The starting design is a 122-residue nanobody modelled against a bacterial four-helix bundle protein.

Target sequence: MQDFKKLLVWQKSFDFVSAIYQHTAMYPSEEKYALISQTRRAVISISNNIAEGCGRFTQNDLVHFLQMSLGSANEVENCLLIANSLKYLSDENMNELNDRNTEIRKMMLSLIDKIRKGN

Starting nanobody sequence: EVQLQASGGGFVQPGGSLRLSCAASGSTSSSDYMGWFRQAPGKEREFVSAINIDDSRYSYYADSVKGRFTISRDNSKNTVYLQMNSLRAEDTATYYCAPLEYGYLDGNPDYWGQGTQVTVSS

Here is the predicted structure of the unmutated complex.
């Protein structure tokens, strides 16, 4: 088992949760159980899946959970694009958040590749 | 094995600046990130900052140095820099550079070569 708190990708995904909560708090209240809830659930799932993968006994299981985390990151991107199209999120803020999301995705892809090549 | 040479340390007064450098040969098979670490006497080694050596837009800082230190790289020289501004006494330490193996923030001790001493005192 690996300590997930020592992974840079976990730390960045954990910090990203706060940014998503801060921005989604500014969305209209009618979105509380819709876009706000969906976006927050997706971003939490990024770090949750990384942490769960680290709790598994095999590197194949770790890769599986990193792939699930990639899916959650795609969901965050979709939610941010929706928020921007509805004018809840400015172009500048959407780009900043999505750039952080993209870095996290790239880190997970690189980690998966290095685990597979190291095997 | 990556050859890692940290340099640029010295003595400065509080509020002063230093620029550290680390010659690196790019991504390793286990890491896309190069990191700076430090160890003060009687303390454990701690993470300072990291930068993606293929895309310098992606960097990360320990809370204790955010806003004062800037990590950067020069791709043409395969060199990573740490610009340290507004230095404080608590920044006094030996500084090391090493890749973040598999993205771990504790670094790989096999790459910890010569450090460079930074001393901040009035």
């Amino acid at each position: 088992m690996q300590d997930f708190k020592k992974l840079l990708v976990w730390q960045k995904s954990f910090d990203f949760v706060s940014a998503i909560y801060q921005h989604t708090a500014m969305y209209p209240s009618e979105e509380k159980y819709a876009l706000i809830s969906q976006t927050r659930r997706a971003v939490i799932s990024i770090s949750n899946n990384i942490a769960e993968g680290c709790g598994r006994f095999t590197q194949n299981d770790l890769v599986h959970f990193l792939q699930m985390s990639l899916g959650s990151a795609n969901e965050v991107e979709n939610c941010l694009l929706i928020a921007n199209s509805l004018k809840y999120l400015s172009d500048e803020n959407m780009n900043e958040l999505n750039d952080r999301n993209t870095e996290i995705r790239k880190m997970m892809l690189s980690l998966i590749d290095k685990i597979r090549k190291g095997n | 094995e990556v050859q890692l040479q940290a340099s640029g340390g010295g003595f400065v007064q509080p509020g002063g600046s230093l620029r550290l450098s680390c010659a690196a040969s790019g991504s390793t098979s286990s890491s896309d990130y190069m990191g700076w670490f430090r160890q003060a006497p009687g303390k454990e080694r701690e993470f300072v900052s990291a930068i993606n050596i293929d895309d310098s837009r992606y960097s990360y800082y320990a809370d204790s140095v955010k806003g004062r230190f800037t990590i950067s790289r020069d791709n043409s020289k395969n060199t990573v820099y740490l610009q340290m501004n507004s230095l404080r006494a608590e920044d006094t330490a030996t500084y090391y550079c090493a890749p973040l193996e598999y993205g771990y923030l504790d670094g790989n001790p096999d790459y910890w070569g010569q450090g460079t001493q930074v001393t901040v005192s009035s």

All structures here are computed, and every verdict on binding comes from calculation rather than experiment. Numbering is sequential along each chain, not by an antibody scheme. Edits are always to the binder, and the residues it contacts are the target's.

In CDR3, the backbones of G103 and L105 hydrogen-bond to those of target L8 and K6, while Y102 lies against target L111 and K114 and D106 forms a salt bridge with target K6. In CDR1, Y33 reaches target L8, M107 and E103, and D32 meets target S110 and K114. Y58 in CDR2 rests on target E103, and framework Y60 covers target L8, Q11 and K12 and hydrogen-bonds to D15. Each variant is built on the current lead, initially this design, and compared with it.

## Variant 1: S29R, Y33H, Y58H, Y104R

S29 grazes target K114, Y33 and Y58 both contact target E103, and Y104 lies along target Q2, K6 and L7. The combination is computed to be favorable and becomes the current lead.

H58 hydrogen-bonds to target E103 and extends to D99. H33 retains target L8 and M107 but loses the bond to E103, R104 keeps only a hydrogen bond to Q2, and R29 finds no steady partner. Histidine may suit the acidic patch, but no edit is isolated.

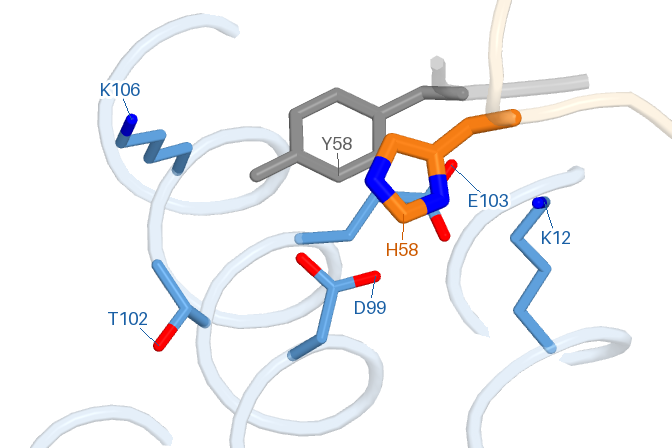
Y58H near target D99 and E103, with the old side chain gray, the new one orange and target residues blue. Only one of the repeated predictions is pictured each time, with dashes for its possible hydrogen bonds; the description keeps to bonds found in a majority of the models.

## Variant 2: S31A, H58L, L100D, G103D

S31 brushes target K114, H58 bonds to E103, and both L100 and G103 contact L8. Together the edits are computed to be strongly unfavorable, and no reliable binding pose emerges. Leucine cannot replace histidine's hydrogen bond, and aspartates beside the nonpolar target L8 are another plausible cost.

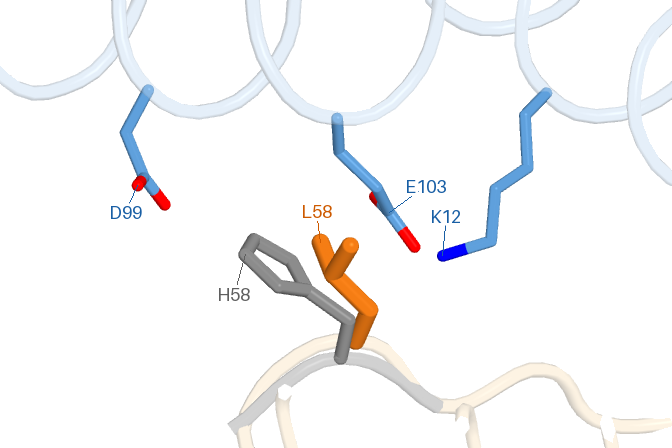
H58L overlaid on the earlier design's pose, with target K12, D99 and E103.

## Variant 3: D106P

In the current lead, CDR3 residue D106 makes only marginal contact with target K6. Proline here is computed to be highly unfavorable, leaving the placement uncertain. So light a contact does not explain the loss; the aspartate may help shape the loop.

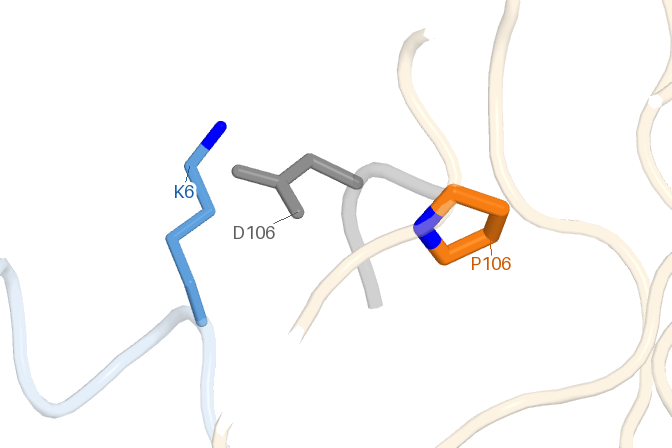
D106P beside target K6, overlaid on the earlier design's pose.

## Variant 4: R29Y, S59D, Y102F, L105M

R29 has no steady partner, S59 makes a backbone hydrogen bond to target K12, Y102 rests on L111 and K114, and L105 meets K6, L8 and Q11. The computed effect is roughly neutral, so the current lead stays.

Y29 also lacks a partner, D59 and F102 preserve the old contacts, and M105 keeps the backbone bond to target K6 while lying against L7, L8 and Q11. Retaining a ring at binder position 102 and a nonpolar chain at 105 probably explains the tolerance.

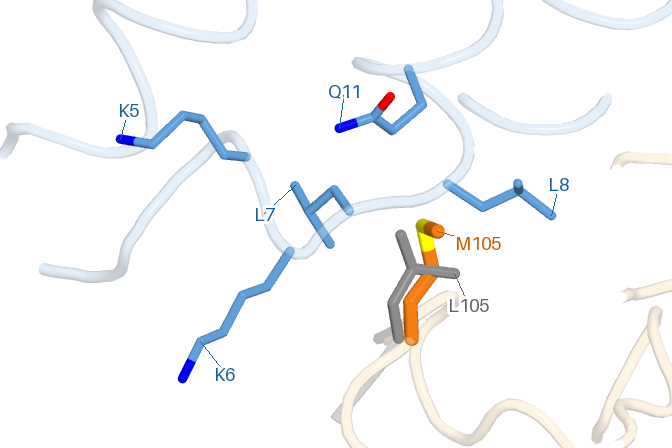
L105M among target K6, L7, L8 and Q11.

## Variant 5: I53T, H58L, R104Y, N108D

Neither I53 nor N108 touches the target consistently, whereas H58 bonds to target E103 and R104 to Q2. This set is computed to be strongly unfavorable and yields no dependable pose. Since Y104 is compatible with the starting pose, suspicion falls more on leucine facing the acidic patch, although the other edits could contribute.

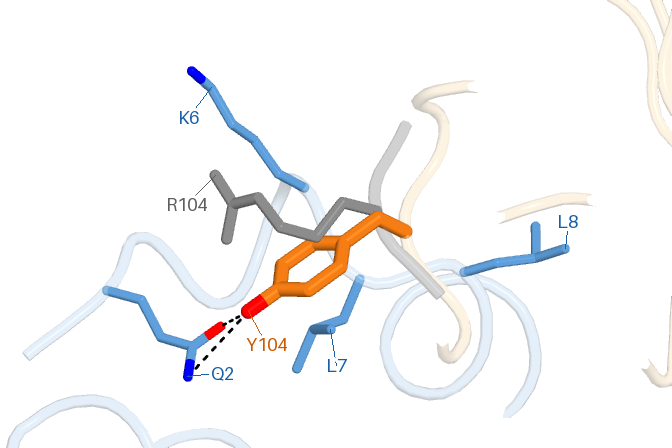
R104Y near target Q2, K6, L7 and L8.

## Variant 6: D32N, R57K, G103L, D106N

D32 forms a salt bridge with target K114, as R57 does with D99. G103 bonds to the backbone of target L8, and D106 skims K6. The result is computed to be very unfavorable, with no trustworthy model of the complex. Neutralizing two aspartates that face target lysines may weaken the predicted attraction, but the effects cannot be separated.

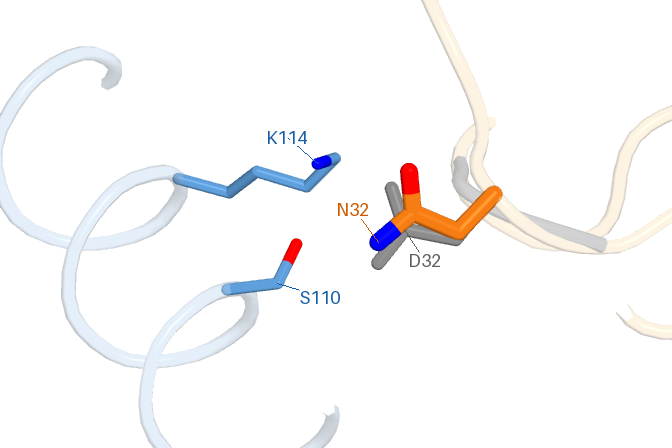
D32N overlaid on the earlier design's pose, with target S110 and K114.

## Variant 7: S30A, N52Y, G103F, R104W

S30 and N52 lightly touch target K114 and E103, respectively, while G103 bonds to L8 and R104 to Q2. These edits are computed to be strongly unfavorable, and the binder's position is unresolved. Three new aromatic side chains might crowd the interface or reshape the loops; the contacts identify no single cause.

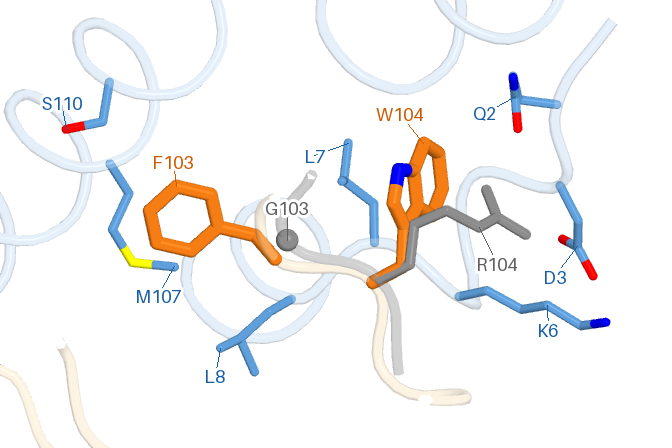
R104W and G103F near target Q2, K6, L8, M107 and S110.

## Variant 8: R29K, D32N, R57K, G103R

R29 has no lasting contact, D32 and R57 pair with target K114 and D99, and G103 bonds to L8. The calculation finds the variant highly unfavorable and gives no reliable pose. D32N and R57K, shared with variant 6, may disturb the salt bridges, and arginine may fit poorly beside the nonpolar target L8.

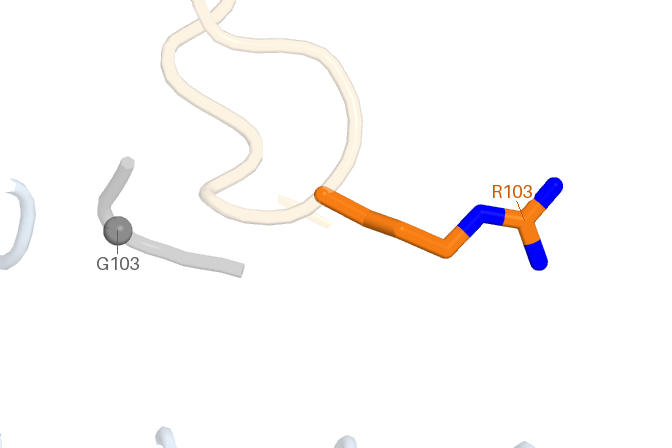
G103R overlaid on the earlier design's pose, with no target residue close enough to be drawn.

## Variant 9: D106A

This edit trims the aspartate that skims target K6 to a methyl group. It is computed to be strongly unfavorable, again without a credible pose. Proline's rigidity is therefore unlikely to be the whole explanation for variant 3. The carboxylate itself seems to matter, perhaps through loop shape or attraction to the lysine.

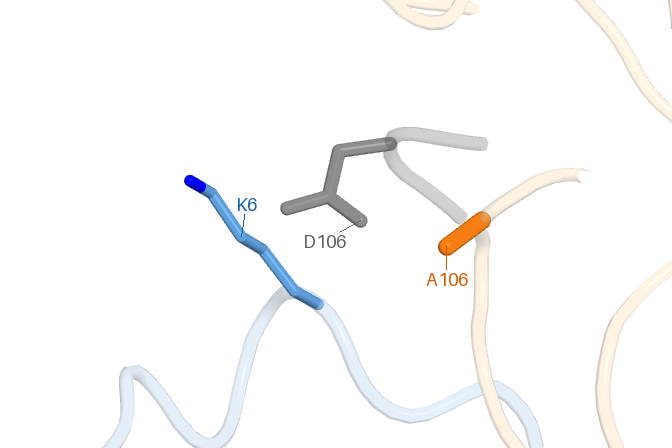
D106A beside target K6.

## Variant 10: H33Y

H33 in CDR1 rests on target L8 and M107. Restoring the original tyrosine is computed to be favorable, and this variant becomes the current lead.

Y33 keeps those contacts and regains its hydrogen bond to target E103. Elsewhere, H58 loses its bond to that glutamate and Y102 gains contact with target I115. Tyrosine probably suits the site because its ring covers nonpolar surface while its hydroxyl reaches the acid. The gain in variant 1 thus likely came despite Y33H.

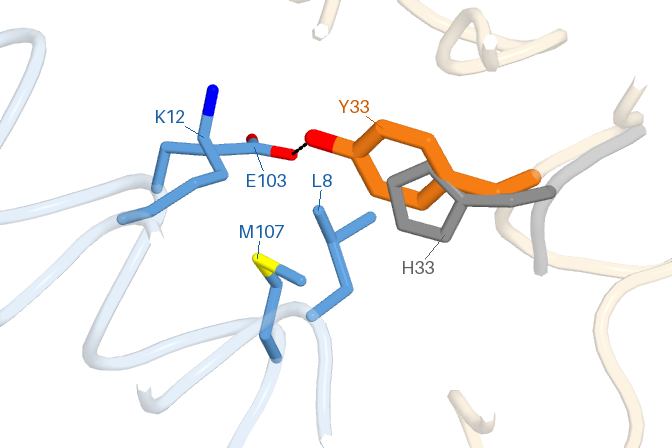
H33Y among target L8, K12, E103 and M107.

## Variant 11: R57F, L100F, Y102F, R104I

R57 pairs with target D99, L100 touches L8, Y102 spans L111, K114 and I115, and R104 bonds to Q2. Computed to be very unfavorable, the variant has no well-defined pose. Y102F is tolerated in variant 4, so lost polar interactions at binder positions 57 and 104, or extra bulk at 100, are likelier causes.

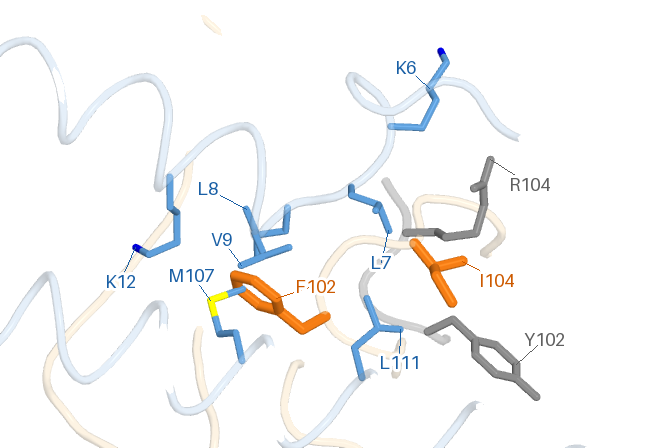
Y102F and R104I overlaid on the earlier design's pose, with target K6, L7, L8, M107 and L111.

## Variant 12: S30D, S56G, G103Y, L105I

S30 and S56 have no steady partners. G103 and L105 make the backbone bonds to target L8 and K6, and L105 also lies against K6, L7, L8 and Q11. The edits are computed to be favorable and are carried forward in a new current lead.

Both backbone bonds survive. Y103 adds contact with target M107, S110 and L111 and hydrogen-bonds to S110, while I105 keeps K6, L8 and Q11. D30 and G56 make no steady contact. Elsewhere, H58 bonds to target E103 again and Y60 to D15. The ring covering helix surface that glycine cannot reach is a plausible source of the gain, though the edits arrive together.

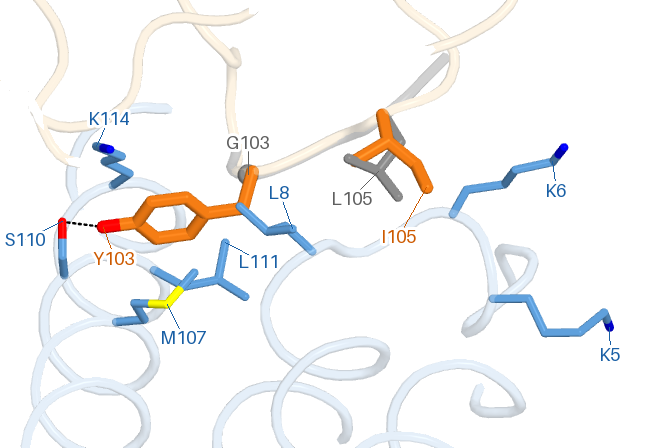
L105I and G103Y with target K6, L8, M107, S110 and L111.

## Variant 13: Y103L

Binder Y103 bonds to target L8 and S110 and covers M107 and L111. Leucine in its place is computed to be unfavorable, and the current lead is kept.

L103 retains the backbone bond and the contact with target M107 but loses S110 and L111. This single edit suggests that tyrosine's reach and hydroxyl supply something a smaller nonpolar side chain cannot.

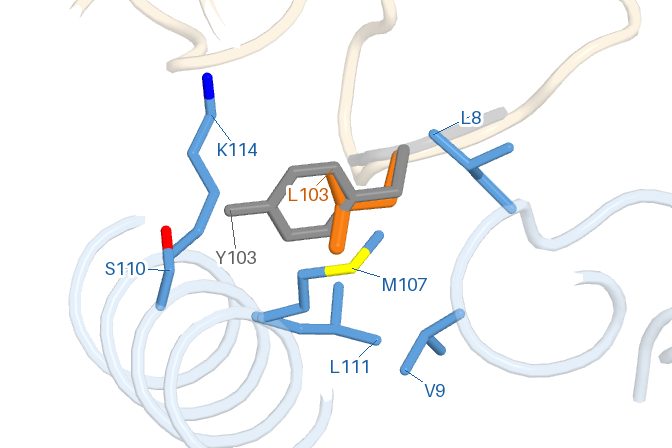
Y103L near target L8, M107, S110 and L111.

## Variant 14: Y33N, H58Y, Y102T, I105V

Y33 and H58 both bond to target E103, Y102 covers L111, K114 and I115, and I105 meets K6, L8 and Q11. The outcome is computed to be strongly unfavorable, with no reliable placement. Tyrosine at binder position 58 is compatible with the starting pose, so shrinking the other three side chains, and losing their packing, is the likelier problem.

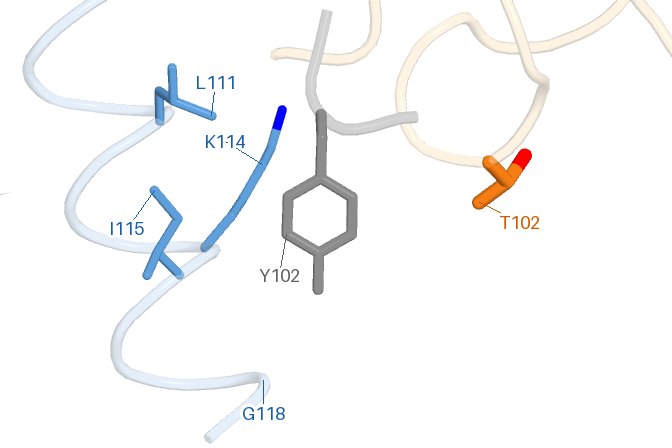
Y102T overlaid on the earlier design's pose, with target L111, K114 and I115.

## Variant 15: S31R, D55N, H58L, D106E

S31 grazes target K114, D55 sits near the like-charged E103, H58 bonds to D99 and E103, and D106 rests on K6. In combination the edits are computed to be highly unfavorable, and the pose is uncertain. Any relief of repulsion by D55N may be outweighed by losing the histidine's hydrogen bonds or lengthening the sensitive D106.

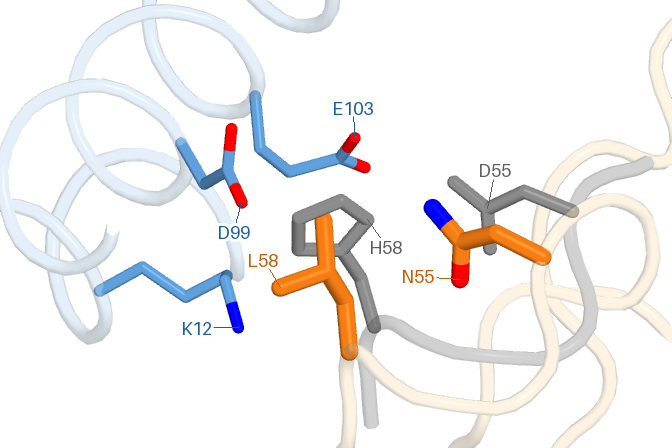
H58L and D55N near target K12, D99 and E103.

## Variant 16: H58K, L100V, Y102M, R104Y

H58 bonds to the target's acidic pair, L100 touches L8, Y102 lies on L111, K114 and I115, and R104 brushes K6 and L7. This variant is computed to be very unfavorable and produces no dependable pose. Lysine complements the acids in charge, but it may not reproduce histidine's geometry, and V100 and M102 may pack less well.

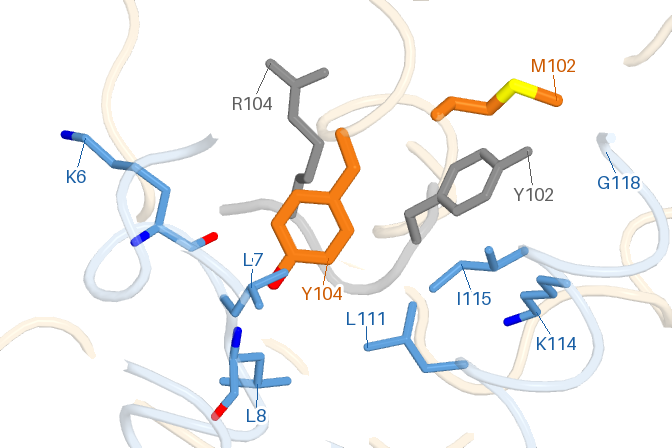
R104Y and Y102M overlaid on the earlier design's pose, with target K6, L7, L111, K114 and I115.

## Variant 17: S31P, Y33T, Y103V, I105V

S31 skims target K114, Y33 and Y103 both contact M107, and I105 lies against K6, L8 and Q11. The computed effect is strongly unfavorable, leaving the complex poorly defined. Variants 10 and 13 each support one of these tyrosines, so replacing both with short side chains probably costs important packing and hydrogen bonds.

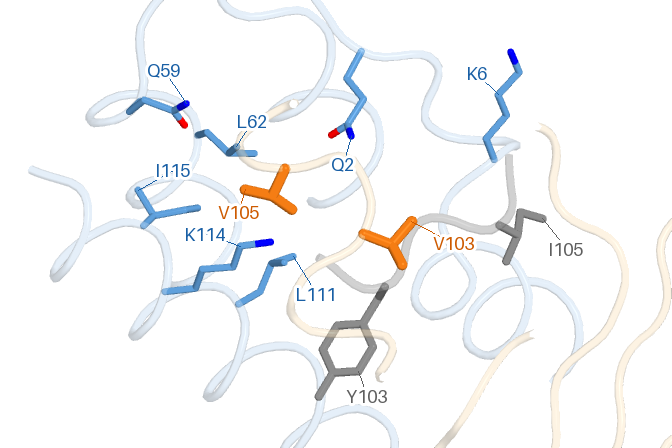
Y103V and I105V, with target K6, L111, K114 and I115 among the residues drawn.

## Variant 18: I105E

I105 bonds to the backbone of target K6 and nestles against K6, L8 and Q11. Glutamate here is computed to be highly unfavorable, with no credible pose. Despite the nearby lysine, the site appears to want nonpolar bulk, as leucine, methionine and isoleucine all provide.

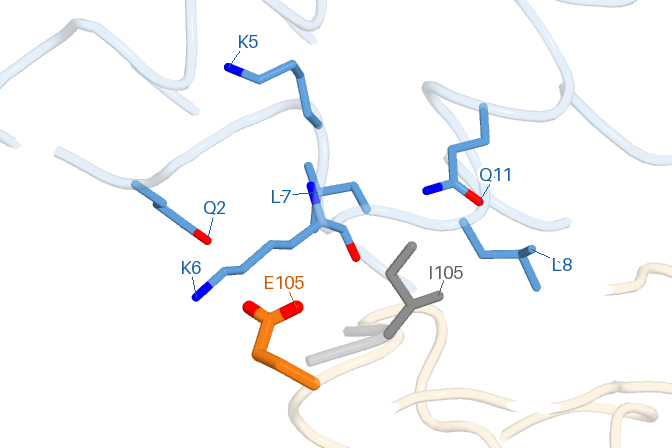
I105E among target K5, K6, L7, L8 and Q11.

## The resulting design and the target's preferences

The best design overall is variant 12, which carries S29R, S30D, S56G, Y58H, G103Y, Y104R and L105I. It is computed to be far more favorable than the start, and its interface is predicted with confidence.

Final nanobody sequence: EVQLQASGGGFVQPGGSLRLSCAASGSTRDSDYMGWFRQAPGKEREFVSAINIDDGRHSYYADSVKGRFTISRDNSKNTVYLQMNSLRAEDTATYYCAPLEYYRIDGNPDYWGQGTQVTVSS

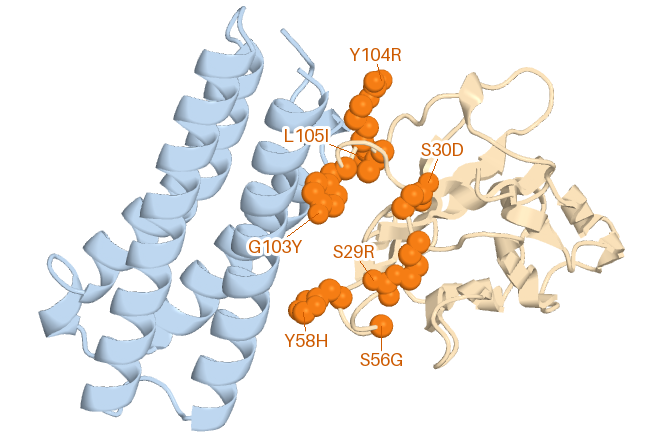
The whole final complex, with the target pale blue, the binder pale orange and side chains that differ from the start as orange spheres.

The predictions favor a binder whose CDR3 backbone pairs with target K6 and L8 and whose side chains surround L8 with nonpolar surface from Y33, Y60, L100 and I105. Single edits support tyrosine at binder positions 33 and 103, where the rings cover target M107 and the hydroxyls can reach target E103 and S110. They also support aspartate at 106 and a nonpolar side chain at 105.

With less direct evidence, the predictions favor an aromatic ring at binder position 102 against target L111, K114 and I115, and polar partners such as N52, R57 and H58 for target D99 and E103. Binder Y60, never edited, also hydrogen-bonds to target Q11 and D15.

The edits to avoid are glutamate at 105, alanine or proline at 106, and the smaller replacements tried for the tyrosines at 33 and 103. Leucine at 58 and asparagine at 32 also merit caution, although they appear only alongside other edits in variants computed to be unfavorable.